An arginine on a β-strand, with a phenylalanine just along the same strand, marks the site studied here. The target is a DUF2116 family Zn-ribbon domain-containing protein from Bacteroidales, and the binder is a 91-residue minibinder that meets it with two helices. All structures and outcomes below are computational predictions, not measurements, and remain unverified.

Target: MKNLEEESRGRCLECGDALPYGRSDMKFCCVSCKSRYHYVNGGYLKGLRLKTIGALDRNHEILESLLEKGVTSMNIPDLAQMGYRFDCITSYHKVRNHSEYRCFDLKYYMSESRIFGLSRVAAMKSPAKKG

Starting binder: NQLLELKKQLKKLKKESRQLQKVLIFLEEELVSLIRQFEASSGGGSHSHSSVRAYKKKIRKLMKKIKRLEKKLDKIDREIMKLEIQLKQHQ

Each design edits the incumbent, the best binder so far, and is compared with it.

The E70D variant's affinity is estimated to be far lower than the incumbent's. Glu70, on the binder's second helix, hydrogen-bonds to the target's Ser111 and Ser113. Aspartate keeps the charge but is one methylene shorter, so it may fall short of the serines. The model cannot place this variant reliably.

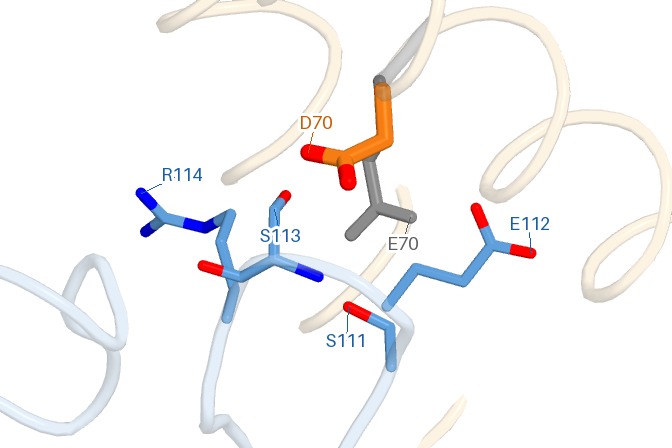
E70D overlaid on the earlier pose near the target's Ser111 and Ser113, with the old side chain gray, the new one orange and target residues blue. Each close-up shows one of several predicted models, with close polar atoms joined by dashes; the text counts only contacts that most of the models share.

Carrying E70F, the binder is predicted to bind far worse, again with an uncertain placement. Phenylalanine has length, but its ring cannot accept the serines' hydrogen bonds. Together with aspartate, this suggests that the position needs both reach and a suitable polar tip.

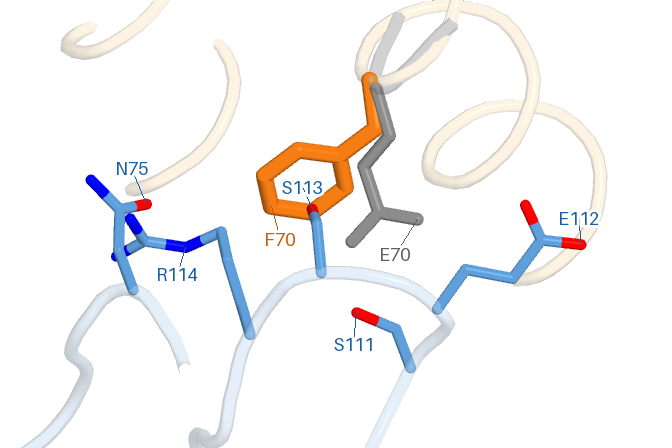
E70F overlaid on the earlier pose near the target's Asn75, Ser111 and Ser113.

Against the target, E28R+E70Q is expected to perform far worse. Glu28, on the binder's first helix, forms a salt bridge with the target's Arg114, hydrogen-bonds to its Ser73 and lies against its Phe116. Arginine here would bring like charges together, while Gln70 removes the charge facing the serines. No dependable complex emerges, and the two effects cannot be separated.

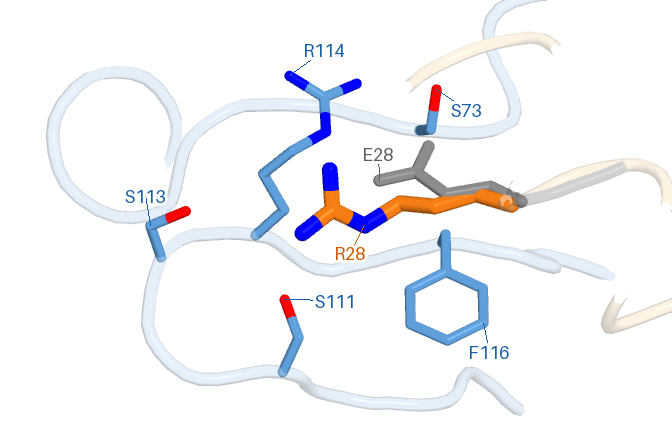
E28R overlaid on the earlier pose near the target's Ser73, Arg114 and Phe116.

The I35N variant's estimated affinity is lower than the incumbent's. Ile35, on the first helix, rests against the target's His98 and Tyr109. The variant's position is unresolved, but a small polar amide is probably a poor substitute for hydrocarbon against these rings.

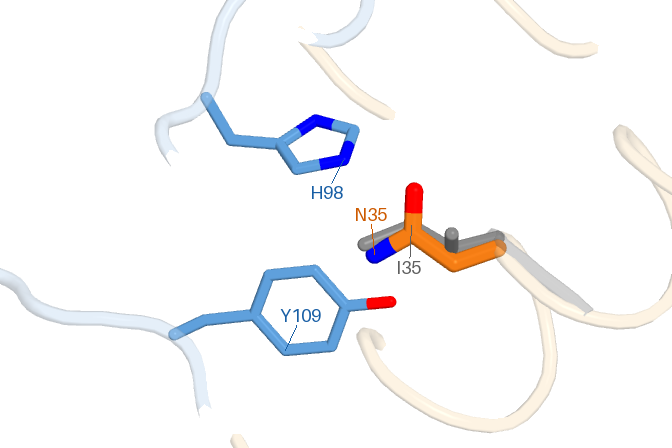
I35N overlaid on the earlier pose beside the target's His98 and Tyr109.

With K67R+K71H, the binder is modelled to bind like the incumbent, and neither edit is kept. On the second helix, Arg67 preserves the salt bridge that lysine makes with the target's Glu112. His71 only grazes that glutamate, where Lys71 has no lasting contact, so the interface chemistry hardly changes.

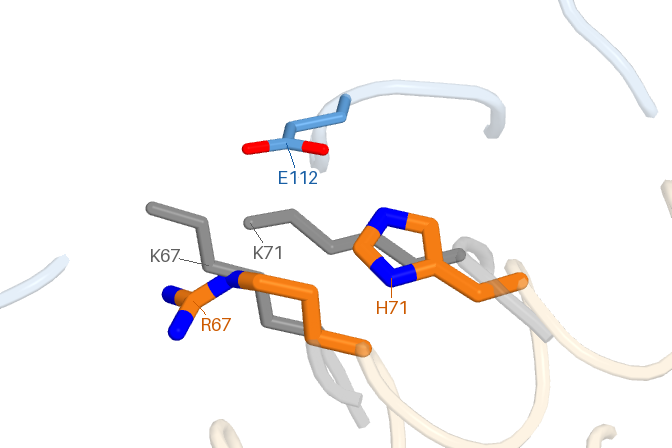
K67R+K71H beside the target's Glu112.

The I25Q variant is predicted to perform worse. Ile25, on the first helix, only brushes the target's Ser73 and Arg114, and the glutamine variant has no trustworthy placement. Such light contacts do not explain the loss.

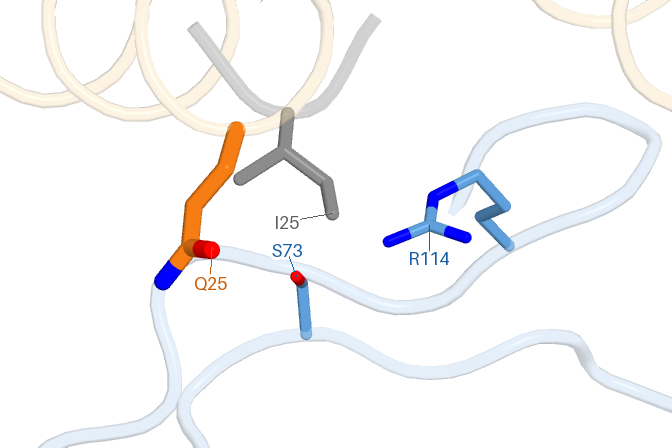
I25Q near the target's Ser73 and Arg114.

For E28L, the affinity estimate falls below the incumbent's, and the binding geometry is uncertain. Leucine could still lie against the target's Phe116, but it can neither pair with Arg114 nor hydrogen-bond to Ser73. This single edit suggests that the polar end of Glu28 matters in its own right.

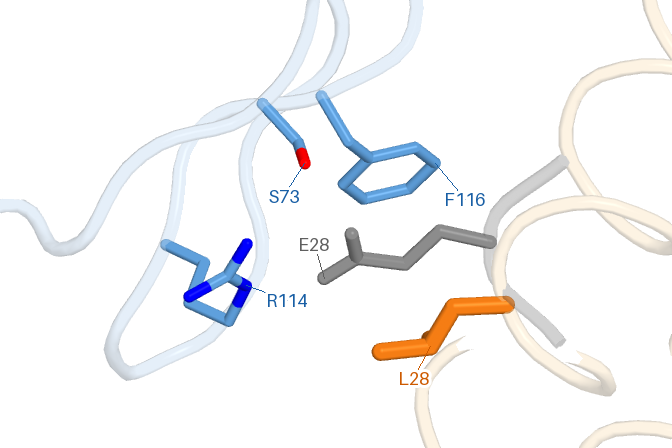
E28L overlaid on the earlier pose near the target's Ser73, Arg114 and Phe116.

Carrying M63I, the binder is expected to bind much as before, and methionine stays. Both side chains, projecting from the second helix, lean on the target's Asn97 and His98. This spot seems to accept either a flexible or a branched hydrophobic residue.

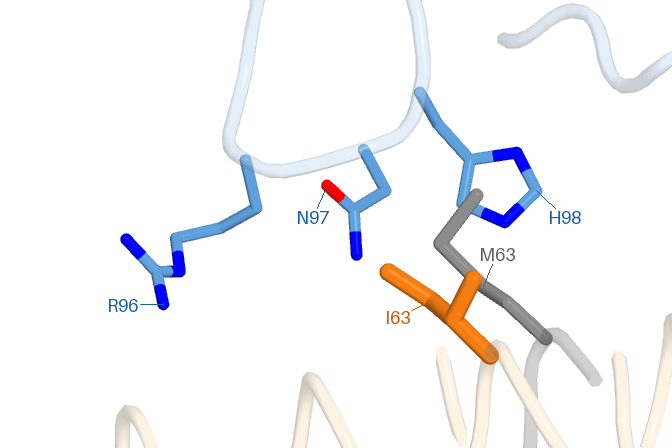
M63I beside the target's Arg96, Asn97 and His98.

In the model, F38Q+E70R performs worse than the incumbent and has no well-defined position. Phe38, on the first helix, has no persistent target contact at this stage. Arg70 replaces the serines' hydrogen-bond acceptor with a donor, close to the target's Arg114. That fits the other losses at position 70, although F38Q may contribute.

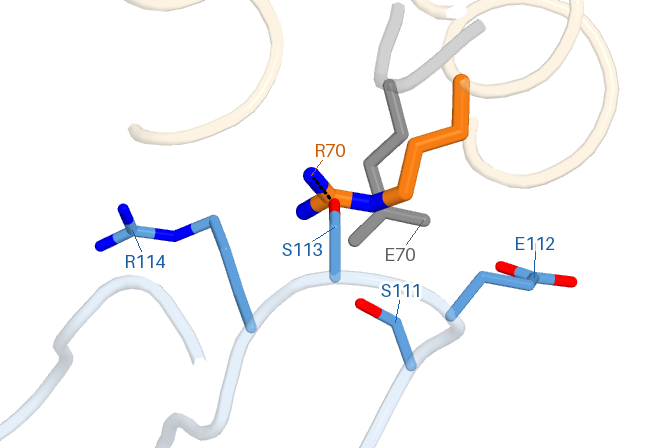
E70R near the target's Ser111, Ser113 and Arg114.

The I59T variant's affinity is estimated to be close to the incumbent's, and the edit is dropped. Ile59, on the second helix, just skims the target's His98, whereas threonine hydrogen-bonds to the target's Asn97. The new bond may do little more than repay the cost of taking a hydroxyl out of water.

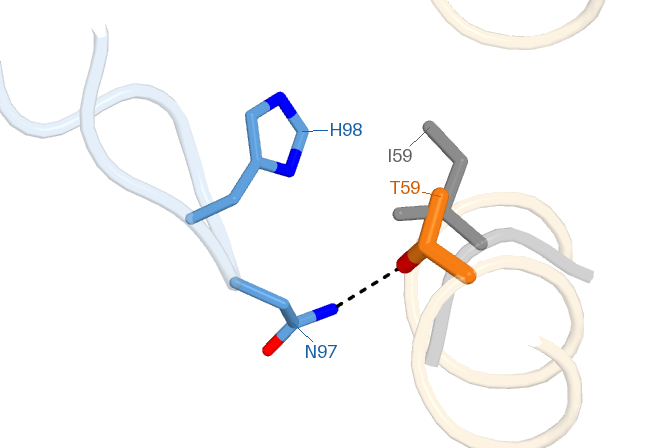
I59T beside the target's Asn97 and His98.

With E39R, the binder is predicted to bind worse. Glu39, on the first helix, sits near the target's Glu100, so reversing its charge might seem helpful, yet the variant cannot be positioned with confidence. The target's Arg96 and Lys107 are also in this region and may disfavor another positive charge.

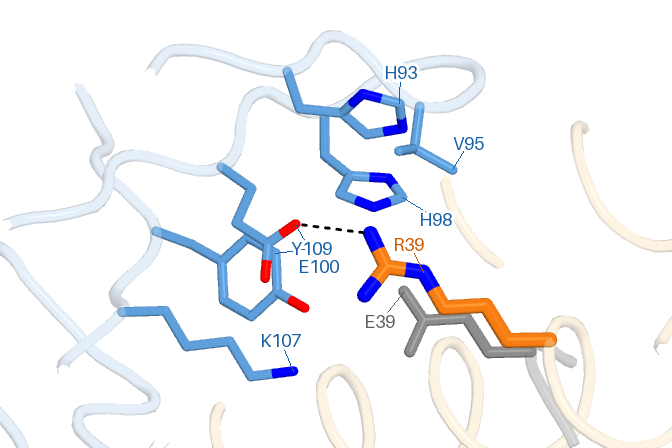
E39R among target residues including Val95, Glu100 and Lys107.

Against the target, L24M+E39H is computed to perform worse, with the arrangement of the complex left in doubt. Leu24, on the first helix, lies against the target's Arg114, and methionine may fit there less snugly. His39 again removes the acid. Either edit could be responsible.

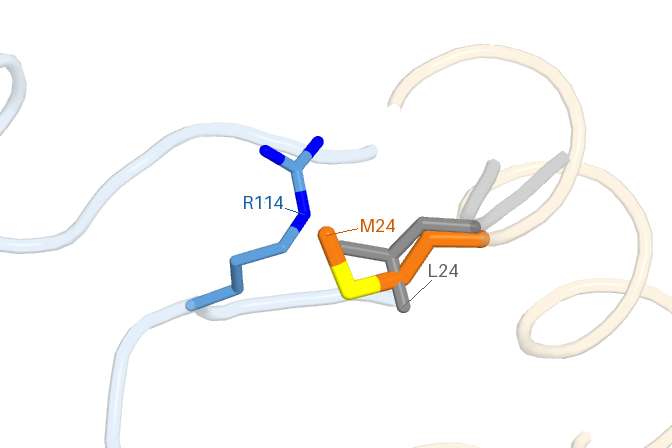
L24M beside the target's Arg114.

The K56Y variant's estimated affinity is higher, and it becomes the incumbent. Lys56, on the second helix, presses against the target's Arg96, putting positive charges together. Tyrosine keeps contact with Arg96 and also reaches the target's Val95. Relief of repulsion and a broad aromatic surface are both plausible reasons for the gain.

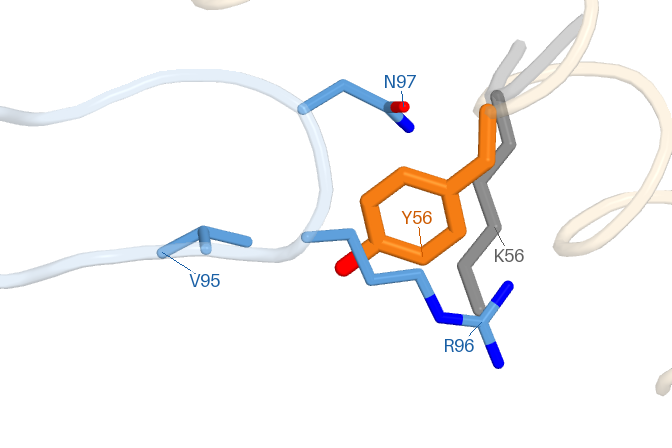
K56Y beside the target's Val95, Arg96 and Asn97.

Carrying I59D on top of Tyr56, the binder is predicted to bind better, and the edit is kept. Isoleucine makes only glancing contact with the target's Asn97 and His98, while aspartate hydrogen-bonds to both and nestles against the histidine. Its carboxylate may suit these donors better than threonine's hydroxyl, though threonine was tried before Tyr56 was present.

The surroundings shift too. The binder's Leu31 now meets His98, Phe38 meets Arg96 and Glu39 meets Val95, while its Tyr56 leaves Val95 and Met63 leaves Asn97.

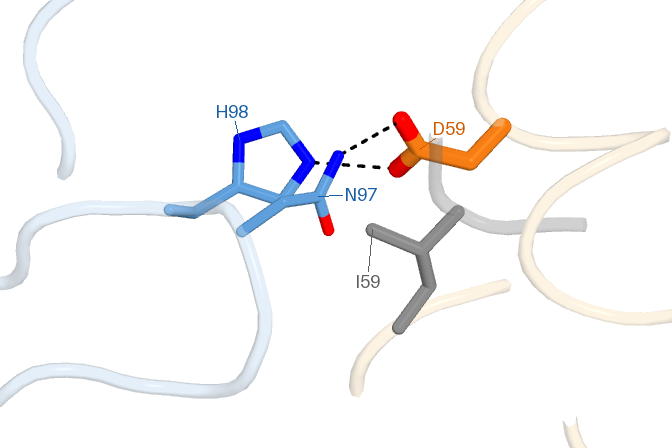
I59D beside the target's Asn97 and His98.

The E84Q variant is expected to perform on par with the incumbent and is not retained. Position 84, late in the second helix, makes no sustained target contact as either acid or amide, so the charge probably matters little there.

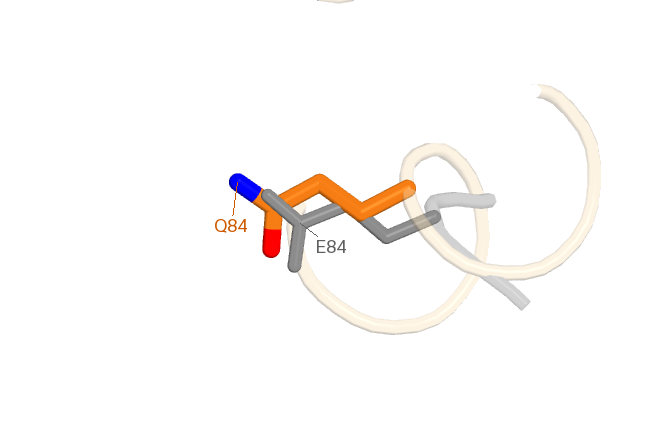
E84Q, with no target residue close enough to be drawn.

For E39L, affinity is estimated to be lower. In the incumbent, the binder's Glu39 touches the target's Val95 and now forms a salt bridge with the target's Arg96. Leucine keeps the valine contact but loses the ion pair, the likely cost. Every replacement tried here removes the acid, and none is favored.

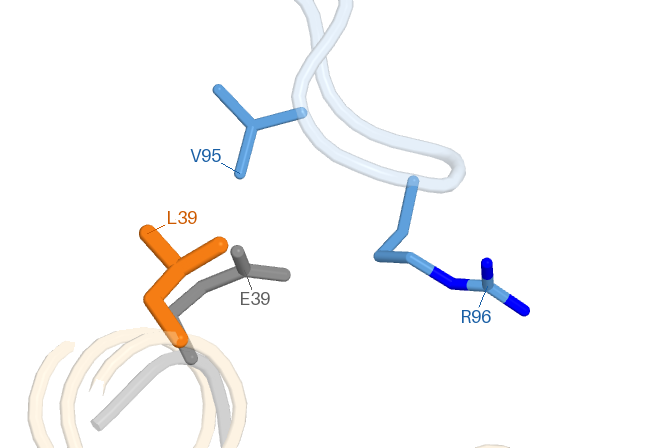
E39L beside the target's Val95 and Arg96.

With L31I+D77L, the binder is modelled to bind better and becomes the incumbent. Ile31, on the first helix, sits against the target's His98 and Phe116, as leucine does. Leu77, on the second, lightly touches the target's Asn75, where aspartate has no stable contact. Elsewhere, the binder's Tyr55 and Glu70 gain hydrogen bonds to the backbones of Arg96 and Ser113, respectively. Its Arg36 loses a hydrogen bond to Ser119, Asp59 loses its bond to Asn97, and Glu39 leaves Val95. The binder may be seated a little differently, but neither edit can take the credit alone.

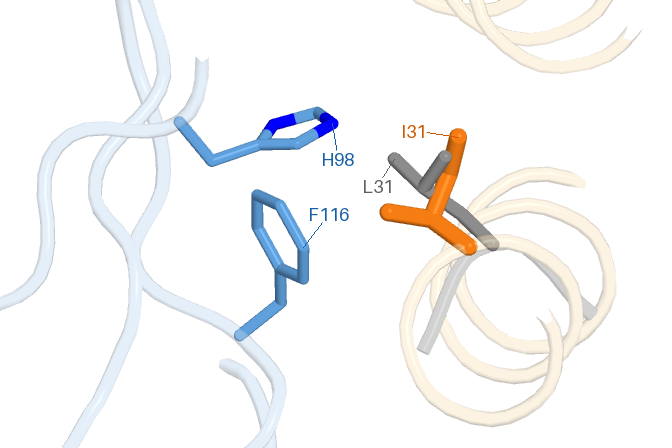
L31I beside the target's His98 and Phe116.

The best design overall carries L31I+K56Y+I59D+D77L. It is predicted to bind far better than the start, and the model is confident of its interface.

Final binder: NQLLELKKQLKKLKKESRQLQKVLIFLEEEIVSLIRQFEASSGGGSHSHSSVRAYYKKDRKLMKKIKRLEKKLDKILREIMKLEIQLKQHQ

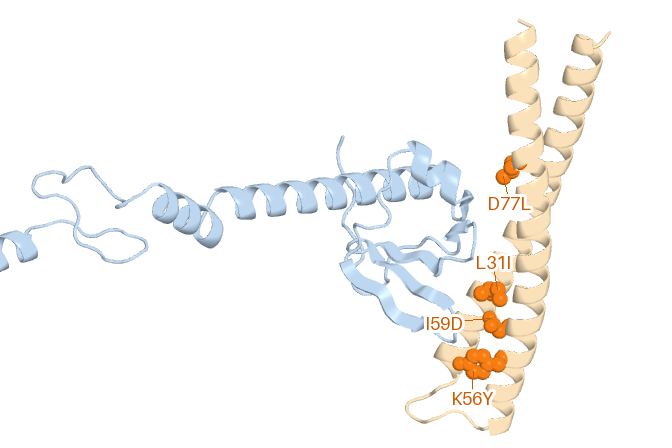
The whole final complex, with the target pale blue, the binder pale orange and side chains that differ from the start as orange spheres.

The predictions favor a hydrophobic strip on the binder, bordered by well-placed acids. Ile31, Val32 and Ile35 cover the target's His98, Tyr109 and Phe116, with Met63 also against His98 and Leu24 against Arg114. Among the acids, Glu28 pairs with the target's Arg114 and bonds to Ser73, Glu39 pairs with Arg96, Asp59 bonds to His98, and Glu29 bonds to Thr72. Position 70 favors full-length glutamate for the target's Ser111 and Ser113. Around the target's Arg96 and Asn97, the favored design presents the aromatic rings of Phe38, Tyr55 and Tyr56.

The model disfavors shortening Glu70, removing the acid at binder positions 28, 39 or 70, putting a polar amide in place of Ile25 or Ile35, and setting a lysine against the target's Arg96. Conservative changes at binder positions 63, 67 and 84 appear tolerated but bring no predicted gain.